The target was acyl carrier protein.

Target sequence: MPNPEPPDSAPPLDPALVAIVVEVAGAPPGWARHVTPDARLDGDLLLDEVELAVLAERLRERFGPAVDLAGLRAGLGLAALEALTVADLQRLLPEEGAR

Starting nanobody, numbered sequentially along the chain: ELQLVESGGGLVQAGGSLTVSCAASGDILNIFPMGWSRQAPGKERELVAEISNAGTKIYADTVKGRFTISRDNAKNTLYLQMNSLKPEDTAMYYCAALQKVNRVWIDHWGQGTQVTVSG

The two are predicted to dock like this:
Amino acid sequence: MPNPEPPDSAPPLDPALVAIVVEVAGAPPGWARHVTPDARLDGDLLLDEVELAVLAERLRERFGPAVDLAGLRAGLGLAALEALTVADLQRLLPEEGAR
Amino acid sequence: ELQLVESGGGLVQAGGSLTVSCAASGDILNIFPMGWSRQAPGKERELVAEISNAGTKIYADTVKGRFTISRDNAKNTLYLQMNSLKPEDTAMYYCAALQKVNRVWIDHWGQGTQVTVSG
């Protein structure tokens, strides 16, 4: 019987965020299991500029206008853009349970 | 144009170990994830293990604790170390990859390598 790690060992991803990422990627159903906090948007999930623009729009629609992926990306150099992860997307979202 | 070639299959006694390999060549860009599936005679193909580019590993419940997937990015080679083998592990083992080409995901499979576990 494996003993699960304590809840504070990894931040949970919002299921709605994961669903949006999968929809934008257009990927097969099982692909979602690989949408993890450390997955890179570029190098792992293979989202291109068009898909990232759609992702930005979907995040604003779902989580509100304060979620500005497009603005975040506009301020980054190439190395930082290539390093963006799903955890970085999660950090843009409104704090869970704050209201 | 992505090519996946498995090797390392063979006959092994129950309780034994075996490592199978998958060499990827050709158009090796835009792959996520890579993995192993297997198909026993008269059965549907089933997922065994997958690994992401970030190194996240996923296993079928039937092999957890016995099988280990790994990848050598310098050699573009995927491995499956199989320990504590059982007769029910007998199957053709296929290397598989999902590749994104022009925003379309394409399933790639190798020719397979036979693993036979005798009791």

All structures and changes in binding were computed, not measured.

## Variant 1

S52->T/W105->I was predicted to bind far more weakly than the starting design, the initial reference. No reliable complex emerged. In CDR3, W105 had lain against target A27, P28, W31 and L46 and hydrogen-bonded to the A25 backbone. Isoleucine offers neither that broad face nor a side-chain donor, a plausible cause, although the CDR2 mutation beside target H34 could also have contributed.

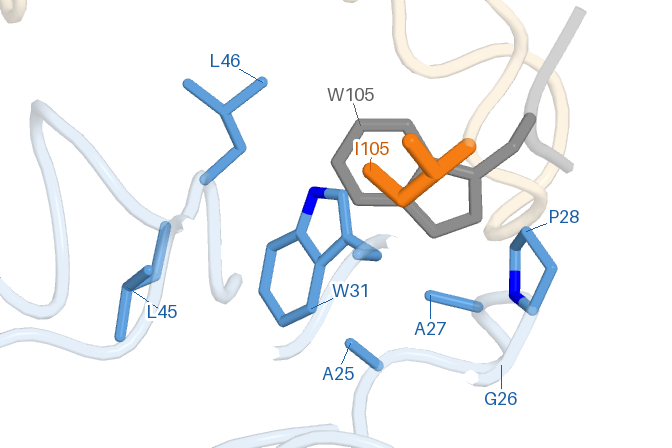
W105->I near target A25, P28, W31 and L46, with the old side chain gray, the new one orange and target residues blue. These views use one predicted model apiece and draw its polar contacts as dashes; only those that persist from model to model count as bonds in the text.

## Variant 2

Against the target, N30->L/T56->F/I58->L performed about on par with the reference in the prediction and was not kept. Binder N30 and T56 had only grazed the target, and their replacements made no lasting contact. L58 took over against target R33. Binder F32 lost target W31 and H34, with no evident net cost.

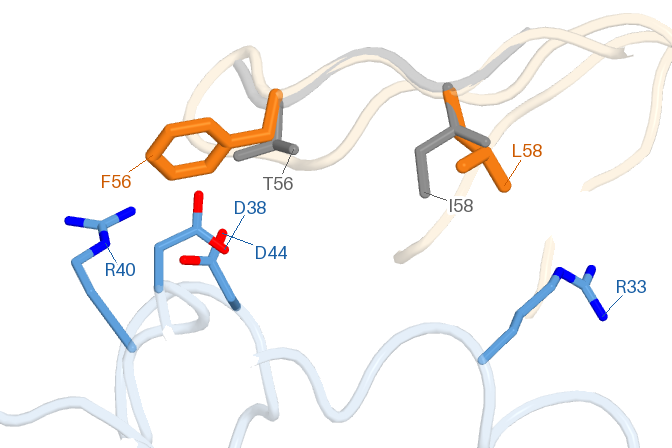
I58->L and T56->F near target R33, D38, R40 and D44, with the old binder overlaid on the new pose.

## Variant 3

With F32->L, predicted binding stayed about level. The CDR1 phenylalanine had reached target W31, H34, D44, L45 and L46, whereas leucine held only L46. Binder N30 also settled against L46, perhaps offsetting the smaller side chain. F32 was retained.

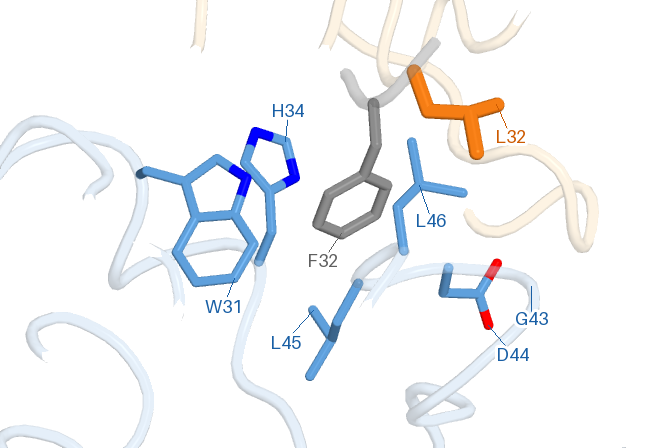
F32->L among target W31, H34, D44, L45 and L46.

## Variant 4

I58->V and the reference were predicted to bind about equally, and I58 stayed. The shorter valine only brushed target R33, where isoleucine had rested against it, suggesting that this packing contributed little.

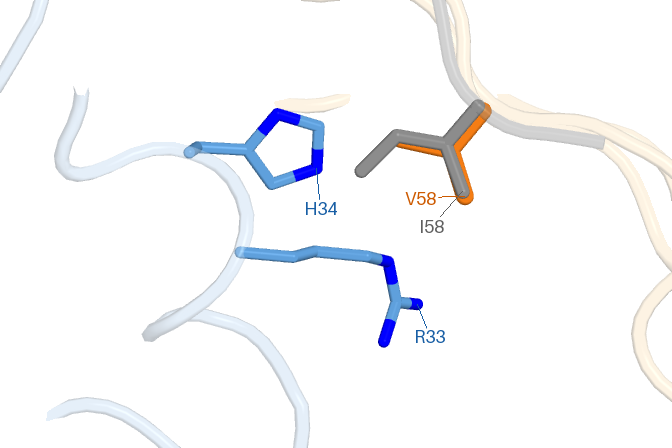
I58->V beside target R33 and H34.

## Variant 5

E50->Y performed far worse than the reference in the prediction and yielded no dependable binding arrangement. Binder E50 had formed a salt bridge with target R33 and a hydrogen bond with H34. Losing the negative charge, fitting in a bulky ring, or both probably explained the drop.

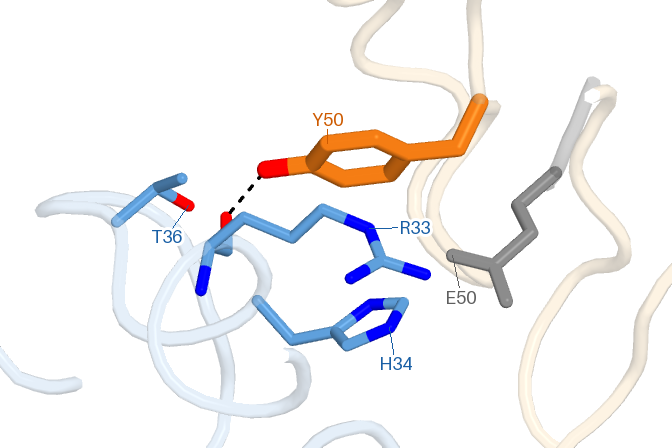
E50->Y beside target R33, H34 and T36.

## Variant 6

With N30->M/R103->Y, predicted binding went up, and this became the reference. M30 lay against target L46, which asparagine had only skimmed. Y103 traded arginine's salt bridge to target D48 for a hydrogen bond, staying against D48 and E51 but leaving V50. Either the added hydrophobic contact or the aromatic ring could have supplied the gain.

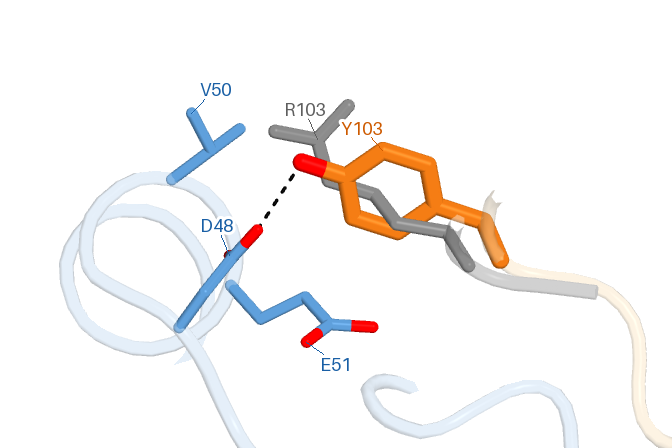
R103->Y beside target D48, V50 and E51.

## Variant 7

Compared with the reference, S52->K/Y103->F was predicted to bind far more weakly, and it could not be placed with confidence. Phenylalanine lacks the hydroxyl that had bonded to target D48. Lysine might have paired with target D44 but may have been too long for the serine's space. The two effects were not separated.

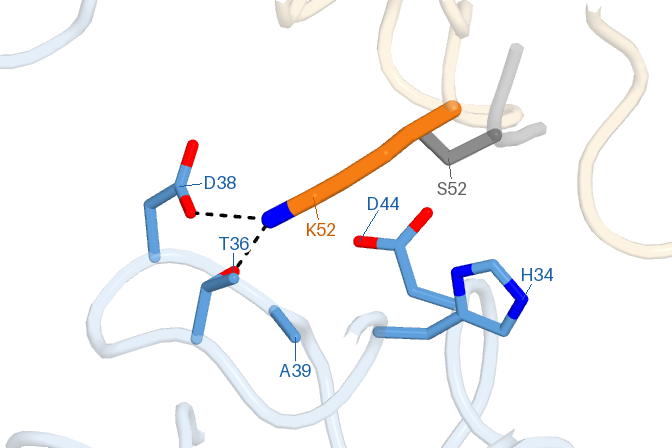
S52->K near target H34, D38 and D44.

## Variant 8

Against the target, P33->Y was predicted to outperform the reference and was carried forward. Both side chains met target H34, but the surroundings shifted. Binder S52 now touched H34, and N53 moved its hydrogen bond from the target's G43 backbone to that of D44, also resting against D44. This reseating of CDR2 apparently outweighed the lost packing of binder L47 and E50 against target R33 and H34, respectively.

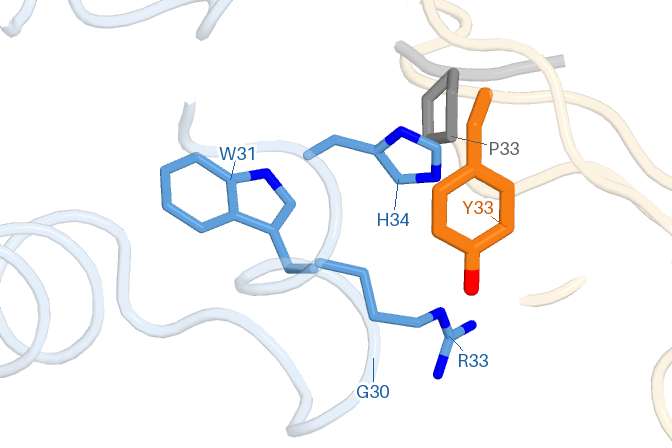
P33->Y beside target G30, W31, R33 and H34.

## Variant 9

With M30->N/L98->Y/Y103->R, predicted binding fell steeply. N30 gave up methionine's contact with target L46, R103 recovered the D48 salt bridge, and Y98 met target P28 as leucine had. Binder N53 and A54 lost their hold on target D44. Undoing the earlier favorable pair probably hurt, though the larger ring at position 98 may have too.

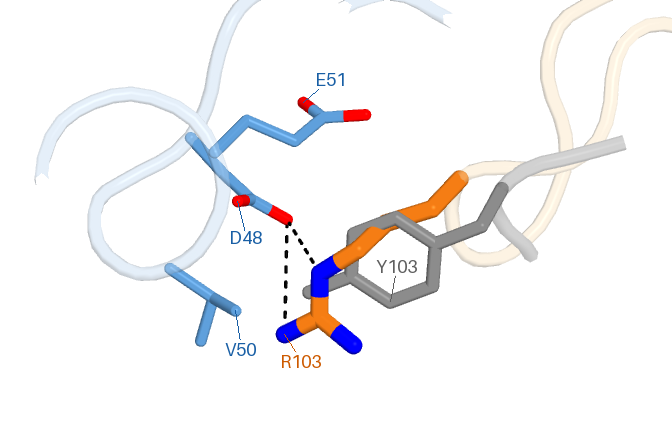
Y103->R beside target D48, V50 and E51.

## Variant 10

F32->M/S52->D/W105->L was expected to bind much more weakly than the reference. L105 kept only target A27, losing P28, W31 and the A25 backbone bond. M32 touched target W31 and L46 but left H34, D44 and L45. D52 gained a hydrogen bond to target H34. Both the missing aromatic surface and the new charge were plausible causes.

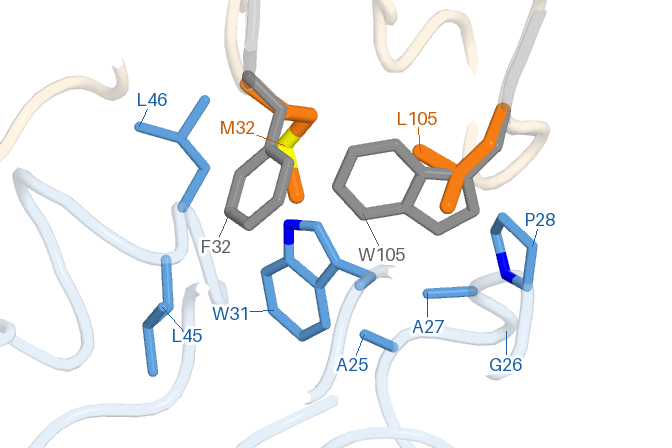
W105->L and F32->M near target A25, A27, P28, W31 and L46.

## Variant 11

I28->L/A54->H/V104->E performed better than the reference in the prediction, and all three mutations were kept. Alanine had touched only target D44. H54 also reached A39 and H34 and hydrogen-bonded to the H34 backbone, while binder T56 gained its own bond to H34. Binder positions 28 and 104 made no persistent contact before or after, so histidine was the likeliest contributor, though it was not tested alone.

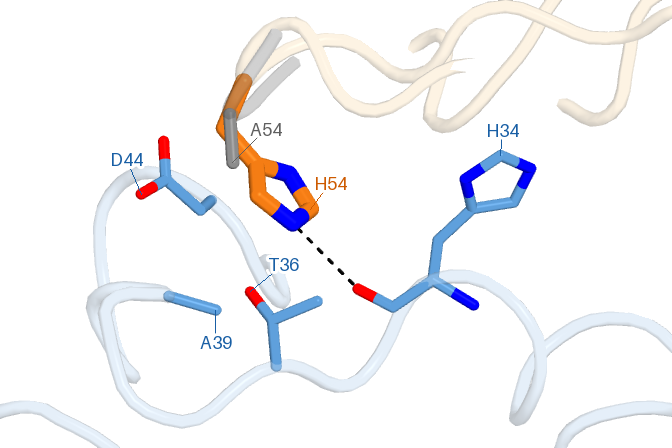
A54->H among target H34, T36, A39 and D44.

## Variant 12

Modelled binding dropped sharply with S52->L/N53->E. L52 still met target H34, but E53 lost asparagine's packing and backbone bond at target D44, and binder H54 parted from H34 and A39. Glutamate may have been repelled by D44, and leucine may have crowded the loop.

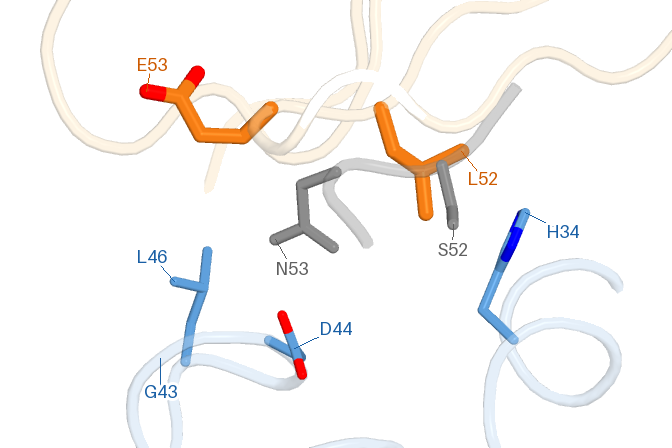
N53->E and S52->L near target H34, G43, D44 and L46.

## Variant 13

Relative to the reference, F32->L/Y33->N was predicted to bind far less tightly. L32 lost target W31 and D44 while gaining L46. N33 hydrogen-bonded to target H34, but binder E50 and H54 lost their bonds to that residue and S52 its packing. Since F32->L alone had been tolerated in the starting design, suspicion fell mainly on losing the tyrosine.

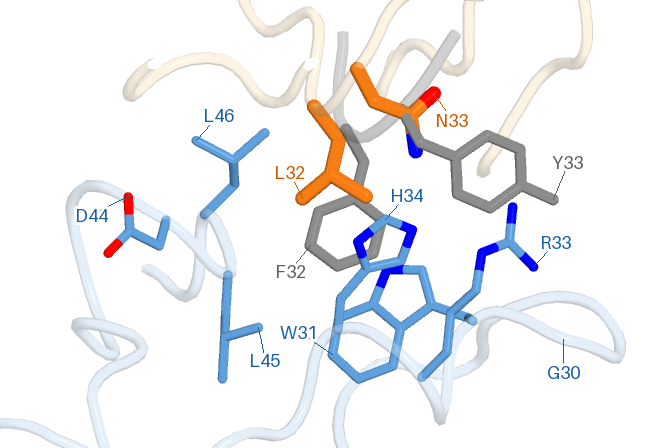
F32->L and Y33->N near target W31, H34, D44, L45 and L46.

## Variant 14

Against the target, Y33->P/H54->A fared far worse than the reference in the prediction. Proline still met target H34, but alanine only grazed R40 and D44, without histidine's backbone bond. Binder S52 left H34, and N53 switched back from target D44 to G43. This double reversion suggested that the larger residues helped seat CDR2.

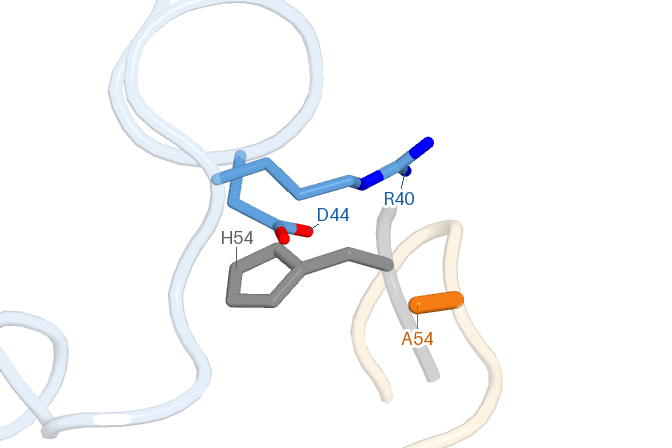
H54->A near target R40 and D44, with the old binder overlaid on the new pose.

## Variant 15

With S52->P/L98->I, computed binding went far down. I98 lost leucine's contact with target P28. P52 stayed against target H34, yet binder N53 and H54 lost their bonds to the D44 and H34 backbones, with N53 shifting to G43. Proline may have distorted CDR2, compounding the CDR3 loss.

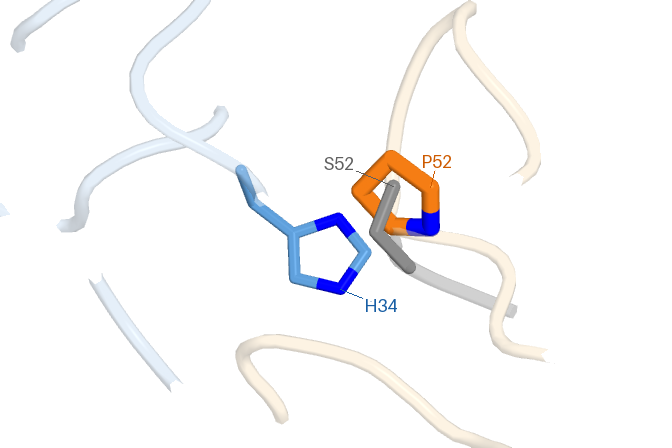
S52->P beside target H34.

## Variant 16

S52->D was predicted to bind far more weakly than the reference. Aspartate added a hydrogen bond to target H34, but binder H54 abandoned H34 and A39 and bonded to target D38 and D44 instead. The new bonds apparently could not make up for displacing the histidine, suggesting that a small, neutral serine left its neighbor better placed.

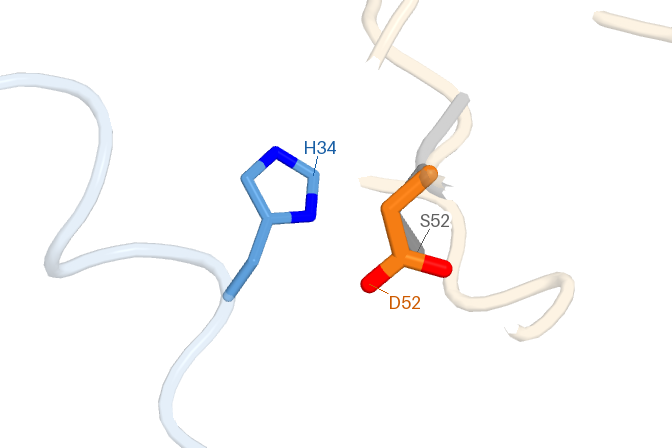
S52->D beside target H34.

## Variant 17

K100->V/Y103->N performed far below the reference in the prediction, with no trustworthy complex. K100 had formed a salt bridge with target E51, lain along L46 and bonded to its backbone. Valine cannot make those polar links, and asparagine probably could not match tyrosine's reach to target D48 and E51. Either loss might have loosened CDR3 from this acidic patch.

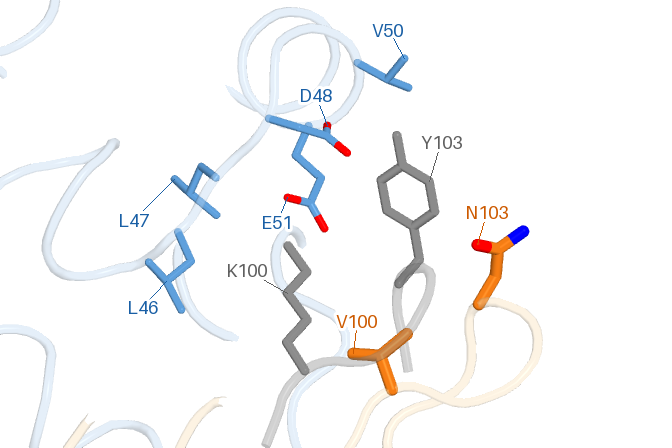
K100->V and Y103->N near target L46, D48, V50 and E51.

## Variant 18

Predicted binding declined greatly with H54->A/Y103->G. Alanine kept target D44 but lost H34 and A39, and binder T56 lost its bond to H34. Glycine gave up tyrosine's contacts with target D48 and E51. A new contact between binder L98 and target W31 apparently fell short of compensating.

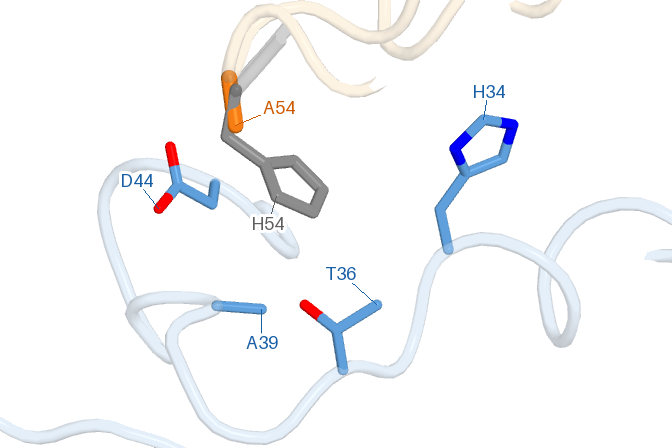
H54->A among target H34, T36, A39 and D44.

## The final design and what the target favored

Variant 11 was the best overall, with predicted binding far better than at the start and a confidently modelled interface. It carried I28->L/N30->M/P33->Y/A54->H/R103->Y/V104->E.

Final sequence: ELQLVESGGGLVQAGGSLTVSCAASGDLLMIFYMGWSRQAPGKERELVAEISNHGTKIYADTVKGRFTISRDNAKNTLYLQMNSLKPEDTAMYYCAALQKVNYEWIDHWGQGTQVTVSG

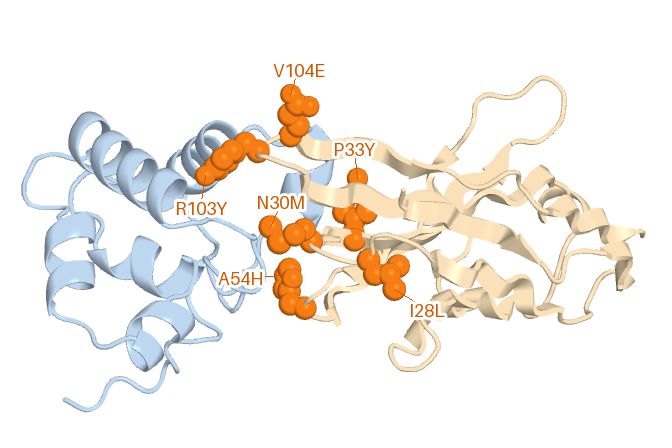
The final complex, with the target pale blue, the binder pale orange and side chains that differ from the start as orange spheres.

Around target R33, H34 and D44, the predictions favored a binder with an acidic E50, an aromatic Y33, a small neutral S52, and N53 and H54 hydrogen-bonding to the target backbone. Over the hydrophobic surface of target P28, W31 and L46, they favored the broad ring of W105, supported by nonpolar M30, F32 and L98. At target D48 and E51, they favored a positive K100 and a hydrogen-bonding Y103. Several of these preferences rested on combined mutations.

Binder positions 32 and 58 tolerated smaller hydrophobic residues in the starting design. The predictions argued against tyrosine at position 50 and against shrinking H54, K100, Y103 or W105. Every variant that replaced S52 was predicted to bind far more weakly, even when the replacement gained a hydrogen bond of its own.